The starting design is a 67-residue minibinder that rests two helices against the Escherichia coli phosphodiesterase YfcE.

Target sequence: MMKLMFASDIHGSLPATERVLELFAQSGAQWLVILGDVLNHGPRNALPEGYAPAKVAERLNEVAHKVIAVRGNCDSEVDQMLLHFPITAPWQQVLLEKQRLFLTHGHLFGPENLPALNQNDVLVYGHTHLPVAEQRGEIFHFNPGSVSIPKGGNPASYGMLDNDVLSVIALNDQSIIAQVAINP

Starting design: QKLSKEEIFLRRALAKVLRKLARAIKEGKDEEEILELINRIENIIDLLPFFKEKRIEKEREEKGENV

The predicted pose of the binder on its target:
């Protein structure tokens, strides 16, 4: 069974990054999926606690061989210079046994601009900083929220795919914010 | 003094974004695009001291000067 961890919209928070890496090491997840906006806080966000982009890059590089990433709207060639995993792809696809995960940040493709997807495929995105784990029509929508700059009154969060269940999990107490089974 | 590869890359990236900002202003691009370019400039500038200090530390270690 494929076990994945998802982190999105890190925006240069060192404490959030350290917490995600600790959880990743403890989880037994095979891959860390990073949905973009990794190092830069962005023009419309307040600085997150412990903002340290270069240190965040150094920490993520320790597990670069296990990272699958897509480019967010705040990511550029400067971020690629710092990061040892590719961050420049605007989308990626992970083929599971029964469906695919379409990984995107959410600023190019997203819930309002879907790519061509099959029944039971999963749209995995970030950008909004809002947790989502649900079926919408014939496809699943999954957003792990932001690990550092949560919005909508939500706690900071990350995602997991484990035993065909997608979950959004609060960083602080590991409570489940949202979840959906993709092969019920 | 010879700049590190990272410092050279950042300086070139900064020049590119500055030219892009100048073009965006000349072409009357909206405030959102201008703010995004300014934010990229700020990010690059904030990184330069980190890599300068890292280069200086490396030079001290290569000379055997630890203070």
């Amino acid at each position: 069974m494929m076990k994945l961890m998802f982190a999105s919209d890190i925006h240069g928070s060192l404490p959030a990054t350290e917490r995600v890496l600790e959880l990743f090491a403890q989880s037994g997840a095979q891959w860390l999926v990073i949905l973009g906006d990794v190092l830069n806080h962005g023009p419309r966000n307040a600085l997150p606690e412990g903002y340290a982009p270069a240190k965040v890059a150094e920490r993520l590089n320790e597990v670069a061989h296990k990272v699958i990433a897509v480019r967010g709207n705040c990511d550029s060639e400067v971020d690629q210079m710092l990061l040892h995993f590719p961050i420049t792809a605007p989308w990626q696809q992970v083929l599971l046994e029964k469906q695919r995960l379409f990984l995107t940040h959410g600023h190019l493709f997203g819930p309002e601009n879907l790519p061509a997807l099959n029944q039971n495929d999963v749209l995995v995105y970030g950008h909004t900083h809002l947790p989502v784990a649900e079926q919408r029509g014939e496809i699943f929508h999954f957003n792990p929220g932001s690990v550092s700059i949560p919005k909508g009154g939500n706690p900071a969060s990350y995602g997991m795919l484990d035993n065909d269940v997608l979950s959004v999990i609060a960083l602080n107490d590991q409570s489940i914010i949202a979840q959906v089974a993709i092969n019920p | 003094q010879k700049l590190s590869k990272e410092e050279i890359f950042l300086r070139r990236a900064l020049a590119k974004v500055l030219r892009k900002l100048a073009r965006a202003i000349k072409e009357g691009k909206d405030e959102e695009e201008i703010l995004e370019l300014i934010n990229r400039i700020e990010n690059i500038i904030d990184l330069l001291p980190f890599f300068k200090e890292k280069r200086i530390e490396k030079e001290r270690e290569e000379k055997g000067e630890n203070v």

The binder's first helix lays Phe9 across target Glu77, Val78 and Met81. Its second runs from target Arg44, past the Asn40–Pro43 loop, to Ala54 and Glu58. All structures and binding outcomes here are predictions, with no experimental measurements behind them. Each mutant is made from the best design so far, the parent sequence.

## Mutant 1

What is the expected binding outcome of Glu32→Asp?

Prediction: Probably unchanged binding. The shorter acid keeps the salt bridge to target Arg44, although binder Asn43 and Lys54 lose their contacts. The parent sequence stays.

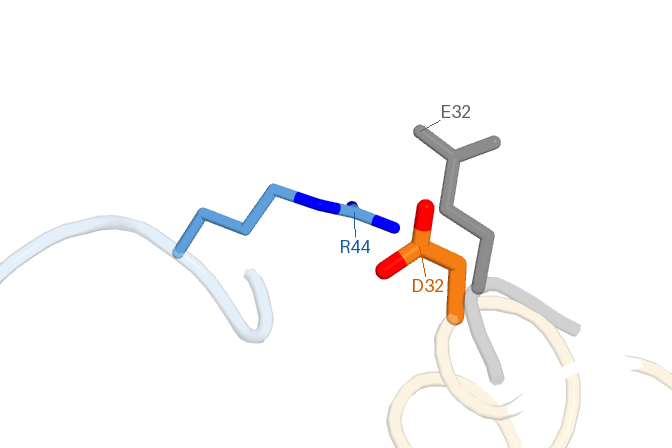
Glu32→Asp beside target Arg44, with the old side chain gray, the new one orange and target residues blue. Each close-up shows one of several predicted models, with close polar atoms joined by dashes; the discussion ignores those that don't recur across predictions.

## Mutant 2

Are Phe9→Met, Asn39→Leu, Asn43→Gln and Phe50→Ile together likely to make the binder stickier?

Prediction: No, likely less sticky, so they are dropped. The model cannot place this mutant reliably. Removing two interface rings and Asn39's hydrogen-bonding amide may hurt, but no single cause is isolated.

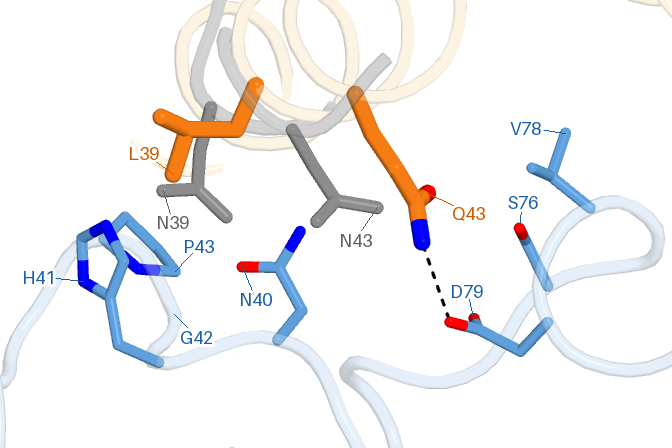
Asn43→Gln and Asn39→Leu near target Asn40, His41, Pro43 and Val78.

## Mutant 3

Would the Asn39→Gln mutant be a stronger or a weaker candidate for binding?

Prediction: Neither; it seems equivalent. The longer amide still hydrogen-bonds to target His41 and lies against Gly42 and Pro43, suggesting that this loop accepts either length. The parent sequence keeps Asn39.

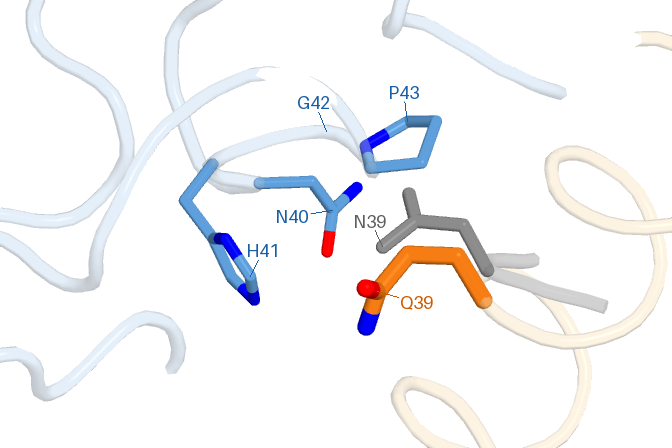
Asn39→Gln beside target His41, Gly42 and Pro43.

## Mutant 4

With Lys29→Ala, Glu36→Asp, Phe50→Trp and Asn66→Pro, does the binder retain less affinity than the parent sequence?

Prediction: No, it retains about the same. Asp36 gains a salt bridge to target Arg44 and Trp50 reaches target Lys55, while binder Glu6 leaves target Met81. Positions 29 and 66 make no lasting contact. Nothing is carried forward.

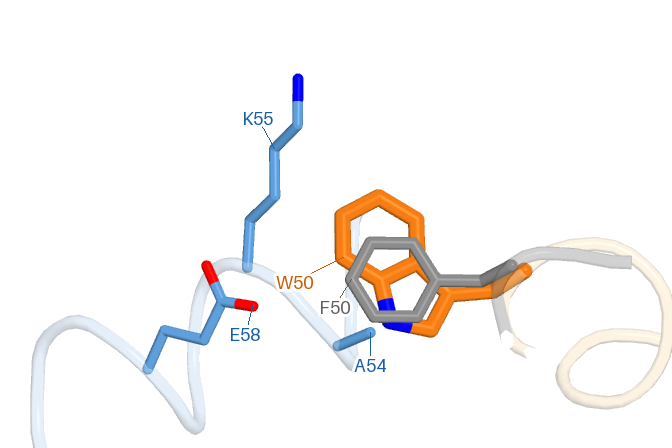
Phe50→Trp beside target Ala54, Lys55 and Glu58.

## Mutant 5

What is the expected binding outcome of Asp46→Leu?

Prediction: Probably slightly improved binding. The aspartate has no stable partner, whereas leucine rests against target Pro53. A hydrocarbon side chain plausibly suits that nonpolar ring better than a charge does. Leu46 enters the parent sequence.

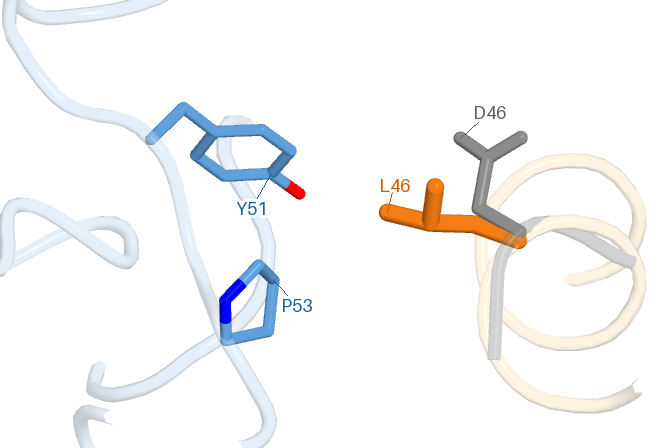
Asp46→Leu beside target Tyr51 and Pro53.

## Mutant 6

Is Asn43→Phe likely to make the binder stickier toward the target?

Prediction: Yes, likely far stickier. Asparagine meets only target Asn40, but phenylalanine also reaches Leu39, Pro53, Val78 and Asp79. The ring appears to fill a pocket between the target's loop and helices, burying nonpolar surface that the small amide cannot cover. Phe43 is kept.

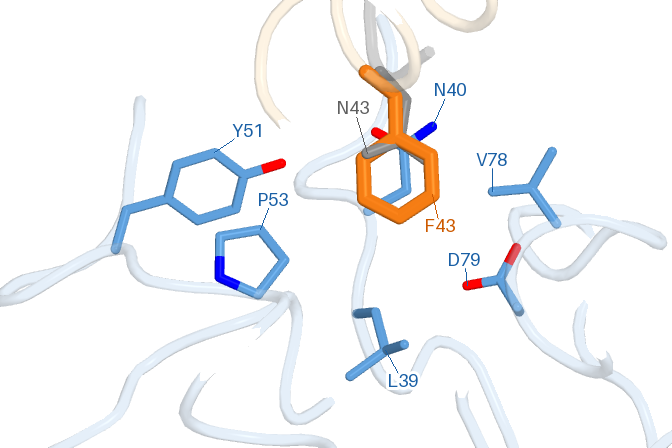
Asn43→Phe among target Leu39, Asn40, Pro53, Val78 and Asp79.

## Mutant 7

Would the Phe50→Tyr mutant be a stronger or a weaker candidate?

Prediction: Neither; it seems equivalent. The ring stays on target Ala54 and gains a hydrogen bond to Glu58, but binder Lys54 loses its salt bridge to that glutamate. The two changes may cancel, and the parent sequence stands.

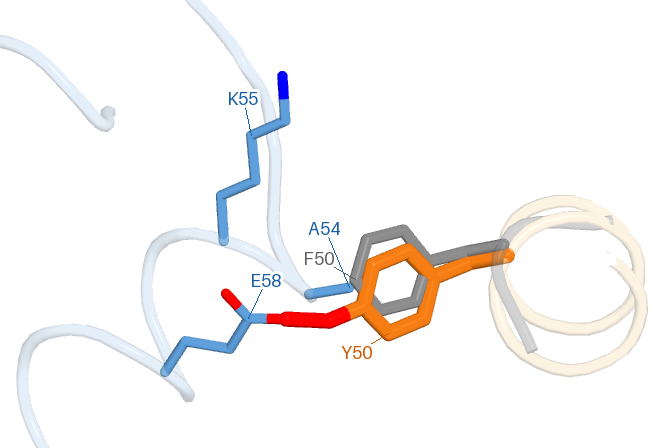
Phe50→Tyr beside target Ala54 and Glu58.

## Mutant 8

Does combining Glu32→Asp, Glu36→Asp, Phe50→Tyr and Phe51→Met leave less affinity than the parent sequence has?

Prediction: No, the mutant holds slightly more. Both aspartates form salt bridges with target Arg44, where only Glu32 does in the parent sequence, and Tyr50 hydrogen-bonds to target Glu58. Met51 makes less contact with target Leu82 than phenylalanine does. The added polar pairings may explain the gain, though none is isolated as its cause. All four substitutions are kept.

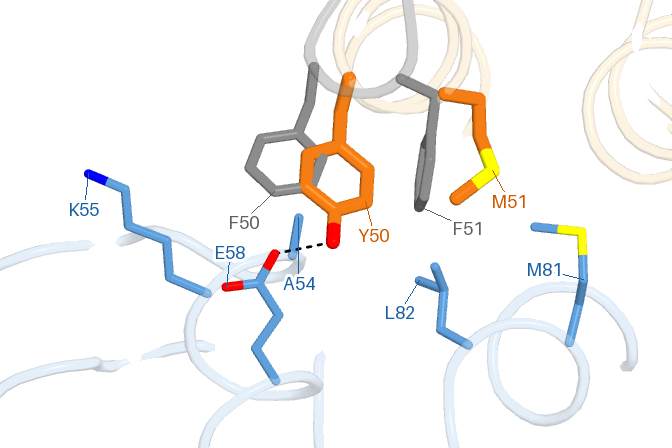
Phe50→Tyr and Phe51→Met near target Ala54, Glu58, Met81 and Leu82.

## Mutant 9

What is the expected outcome of Ala13→Gln, Leu35→Asp, Lys63→Asn and Asn66→Pro?

Prediction: Probably unchanged binding. Gln13 makes fuller contact with target Val78, but position 35 still only grazes target Pro43 and Arg44, and positions 63 and 66 stay off the interface. None is adopted.

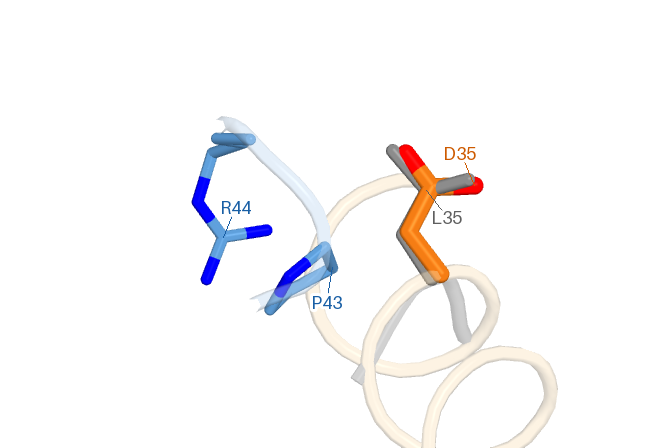
Leu35→Asp near target Pro43 and Arg44.

## Mutant 10

Is Ala13→Gln alone likely to make the binder stickier?

Prediction: No, likely unchanged. Glutamine leans on target Val78 and hydrogen-bonds to Glu77, but binder Asp32 and Lys54 lose their salt bridges, perhaps offsetting the gain. Ala13 stays.

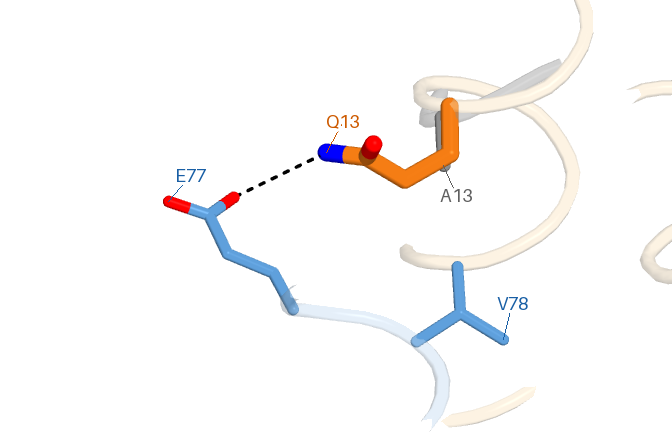
Ala13→Gln beside target Glu77 and Val78.

## Mutant 11

Would the Arg40→Asn mutant be a stronger or a weaker candidate?

Prediction: Weaker, it seems. Binder Arg40 sits near a like charge, target Arg71, yet hydrogen-bonds to target Ser76. The shorter asparagine loses that bond and only brushes the target's Asn40, while the salt bridges from binder Asp32 and Lys54 also disappear. These losses apparently outweigh any relief from repulsion, so Arg40 stays.

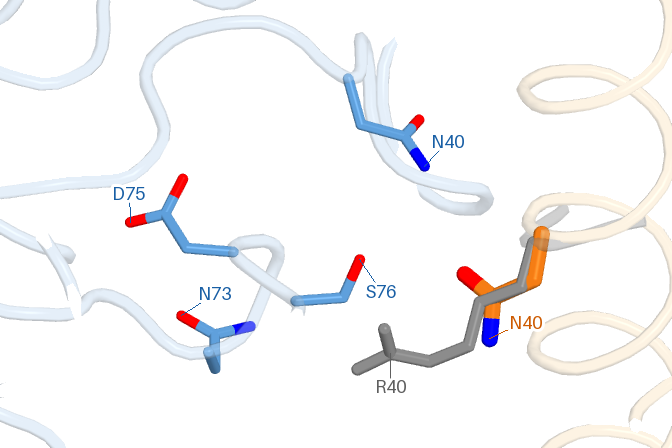
Arg40→Asn near target Asn40, Asn73, Asp75 and Ser76.

## Mutant 12

With Phe9→Leu, Asn39→Tyr, Phe43→Tyr and Ile44→Leu, does the binder retain less affinity than the parent sequence?

Prediction: Yes, far less, and the set is discarded. Tyr39 loses the hydrogen bonds to target Asn40 and His41, Leu9 no longer reaches target Glu77, and Leu44 still meets target Val78. Tyr43 hydrogen-bonds to target Asp79 but leaves Val78. A poorer fit at the loop and pocket is plausible, though the four effects cannot be separated.

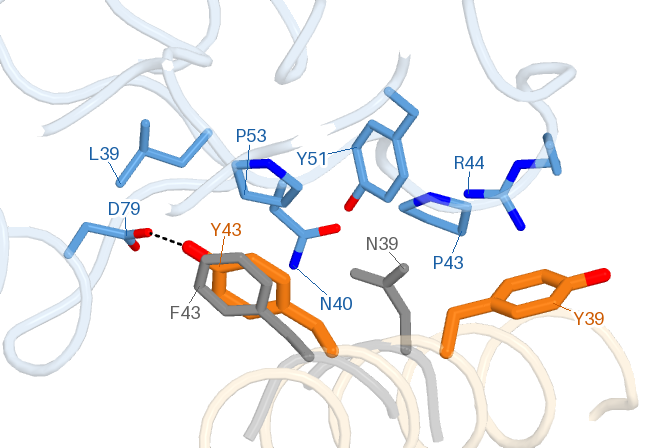
Phe43→Tyr and Asn39→Tyr near target Asn40, Pro43, Pro53 and Asp79.

## Mutant 13

What is the expected outcome of Leu10→Trp, Asp32→Leu, Ile44→Trp and Lys54→Val?

Prediction: Probably greatly diminished binding, so the parent sequence stands. No dependable model of the complex emerges. Two tryptophans may crowd target Val78, which binder Leu10 and Ile44 already cover, and two salt-bridging charges are gone, but either explanation is conjecture.

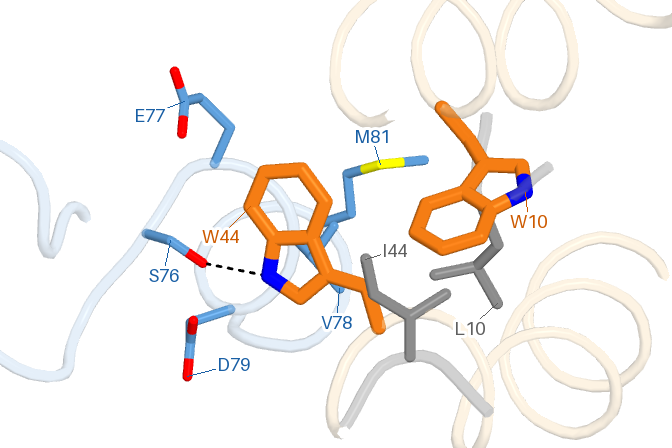
Ile44→Trp and Leu10→Trp near target Glu77, Val78 and Met81.

## Mutant 14

Are Lys26→Arg, Asp30→Ser, Met51→Phe and Lys63→Gly likely to make the binder stickier?

Prediction: No, likely unchanged. Phe51 regains contact with target Leu82, while binder Tyr50 and Lys54 give up contacts with target Glu58. The other three positions lie outside the interface. Methionine thus seems inessential at 51, though the parent sequence stays as it is.

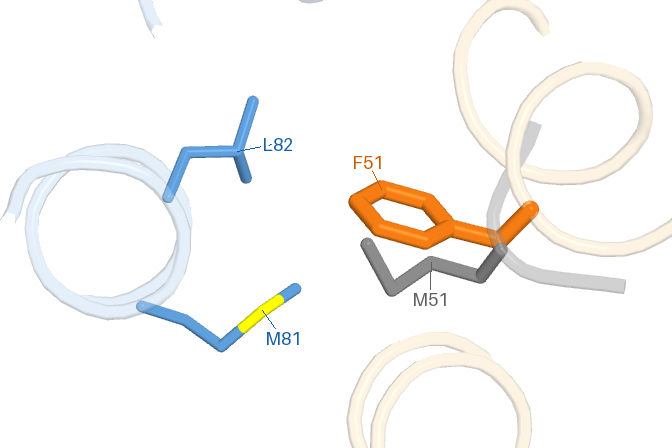
Met51→Phe beside target Met81 and Leu82.

## Mutant 15

Would the Lys54→Met mutant be a stronger or a weaker candidate?

Prediction: Neither; it seems equivalent. Methionine trades the salt bridge to target Glu58 for a glancing contact, suggesting that the bridge contributes little, as is common for charges exposed to water. Lys54 remains.

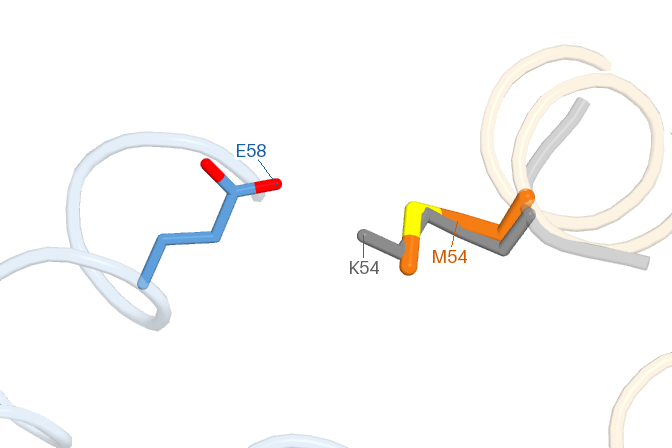
Lys54→Met beside target Glu58.

## Mutant 16

With Phe9→Trp, Asp32→Thr, Asn39→Thr and Phe43→Thr, does the binder retain less affinity than the parent sequence?

Prediction: Yes, far less, and none is kept. The binder's placement is too uncertain to read new contacts. Threonine is probably too small to fill Phe43's pocket, but the other three substitutions also alter interface residues and may share the blame.

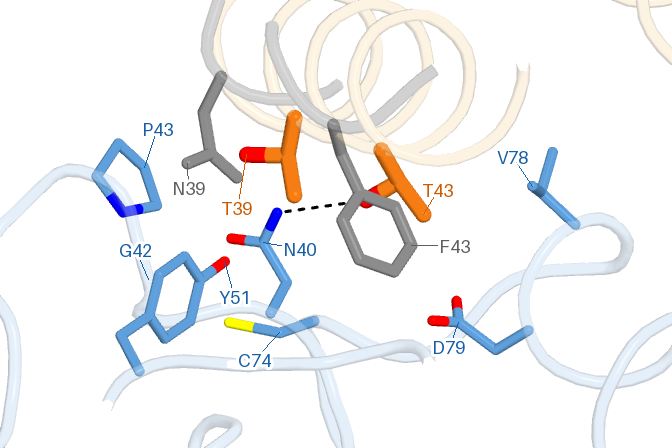
Phe43→Thr and Asn39→Thr near target Asn40, Pro43, Val78 and Asp79.

## What the predictions favor

The best design is mutant 8, which carries Glu32→Asp, Glu36→Asp, Asn43→Phe, Asp46→Leu, Phe50→Tyr and Phe51→Met. It is predicted to bind far better than the starting design, through a confidently modelled interface.

Final design: QKLSKEEIFLRRALAKVLRKLARAIKEGKDEDEILDLINRIEFIILLLPYMKEKRIEKEREEKGENV

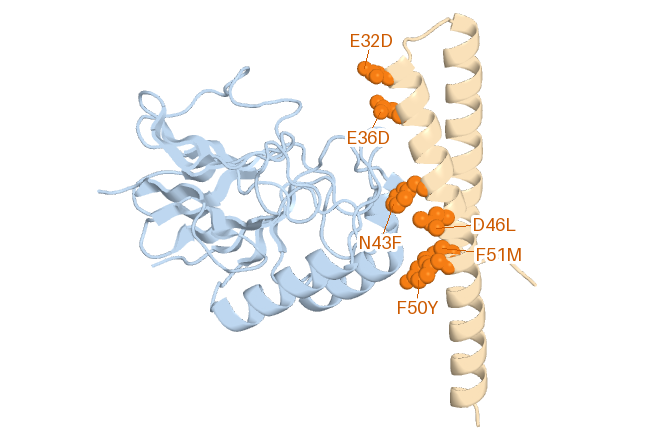
The final complex, with the target pale blue, the binder pale orange and side chains that differ from the start as orange spheres.

Above all, the predictions favor phenylalanine at binder position 43, set among target Leu39, Pro53 and Val78. Leucine at 46 adds a little by covering target Pro53, and arginine at 40 is worth keeping for its reach to target Ser76. Binder Phe9, Leu10, Ile44 and Leu47 supply a nonpolar face for the target helix bearing Val78, Met81 and Leu82.

Around this core, the favored design has an amide at 39 for target His41, acids at 32 and 36 for target Arg44, and tyrosine at 50 for target Glu58, although those acid and tyrosine substitutions show a benefit only as part of a set. Binder positions 13, 51 and 54 tolerate the alternatives tried. The predictions argue against shortening Arg40 to asparagine and against replacing several central contacts at once, especially in sets that remove Phe43 or put tryptophans at 10 and 44.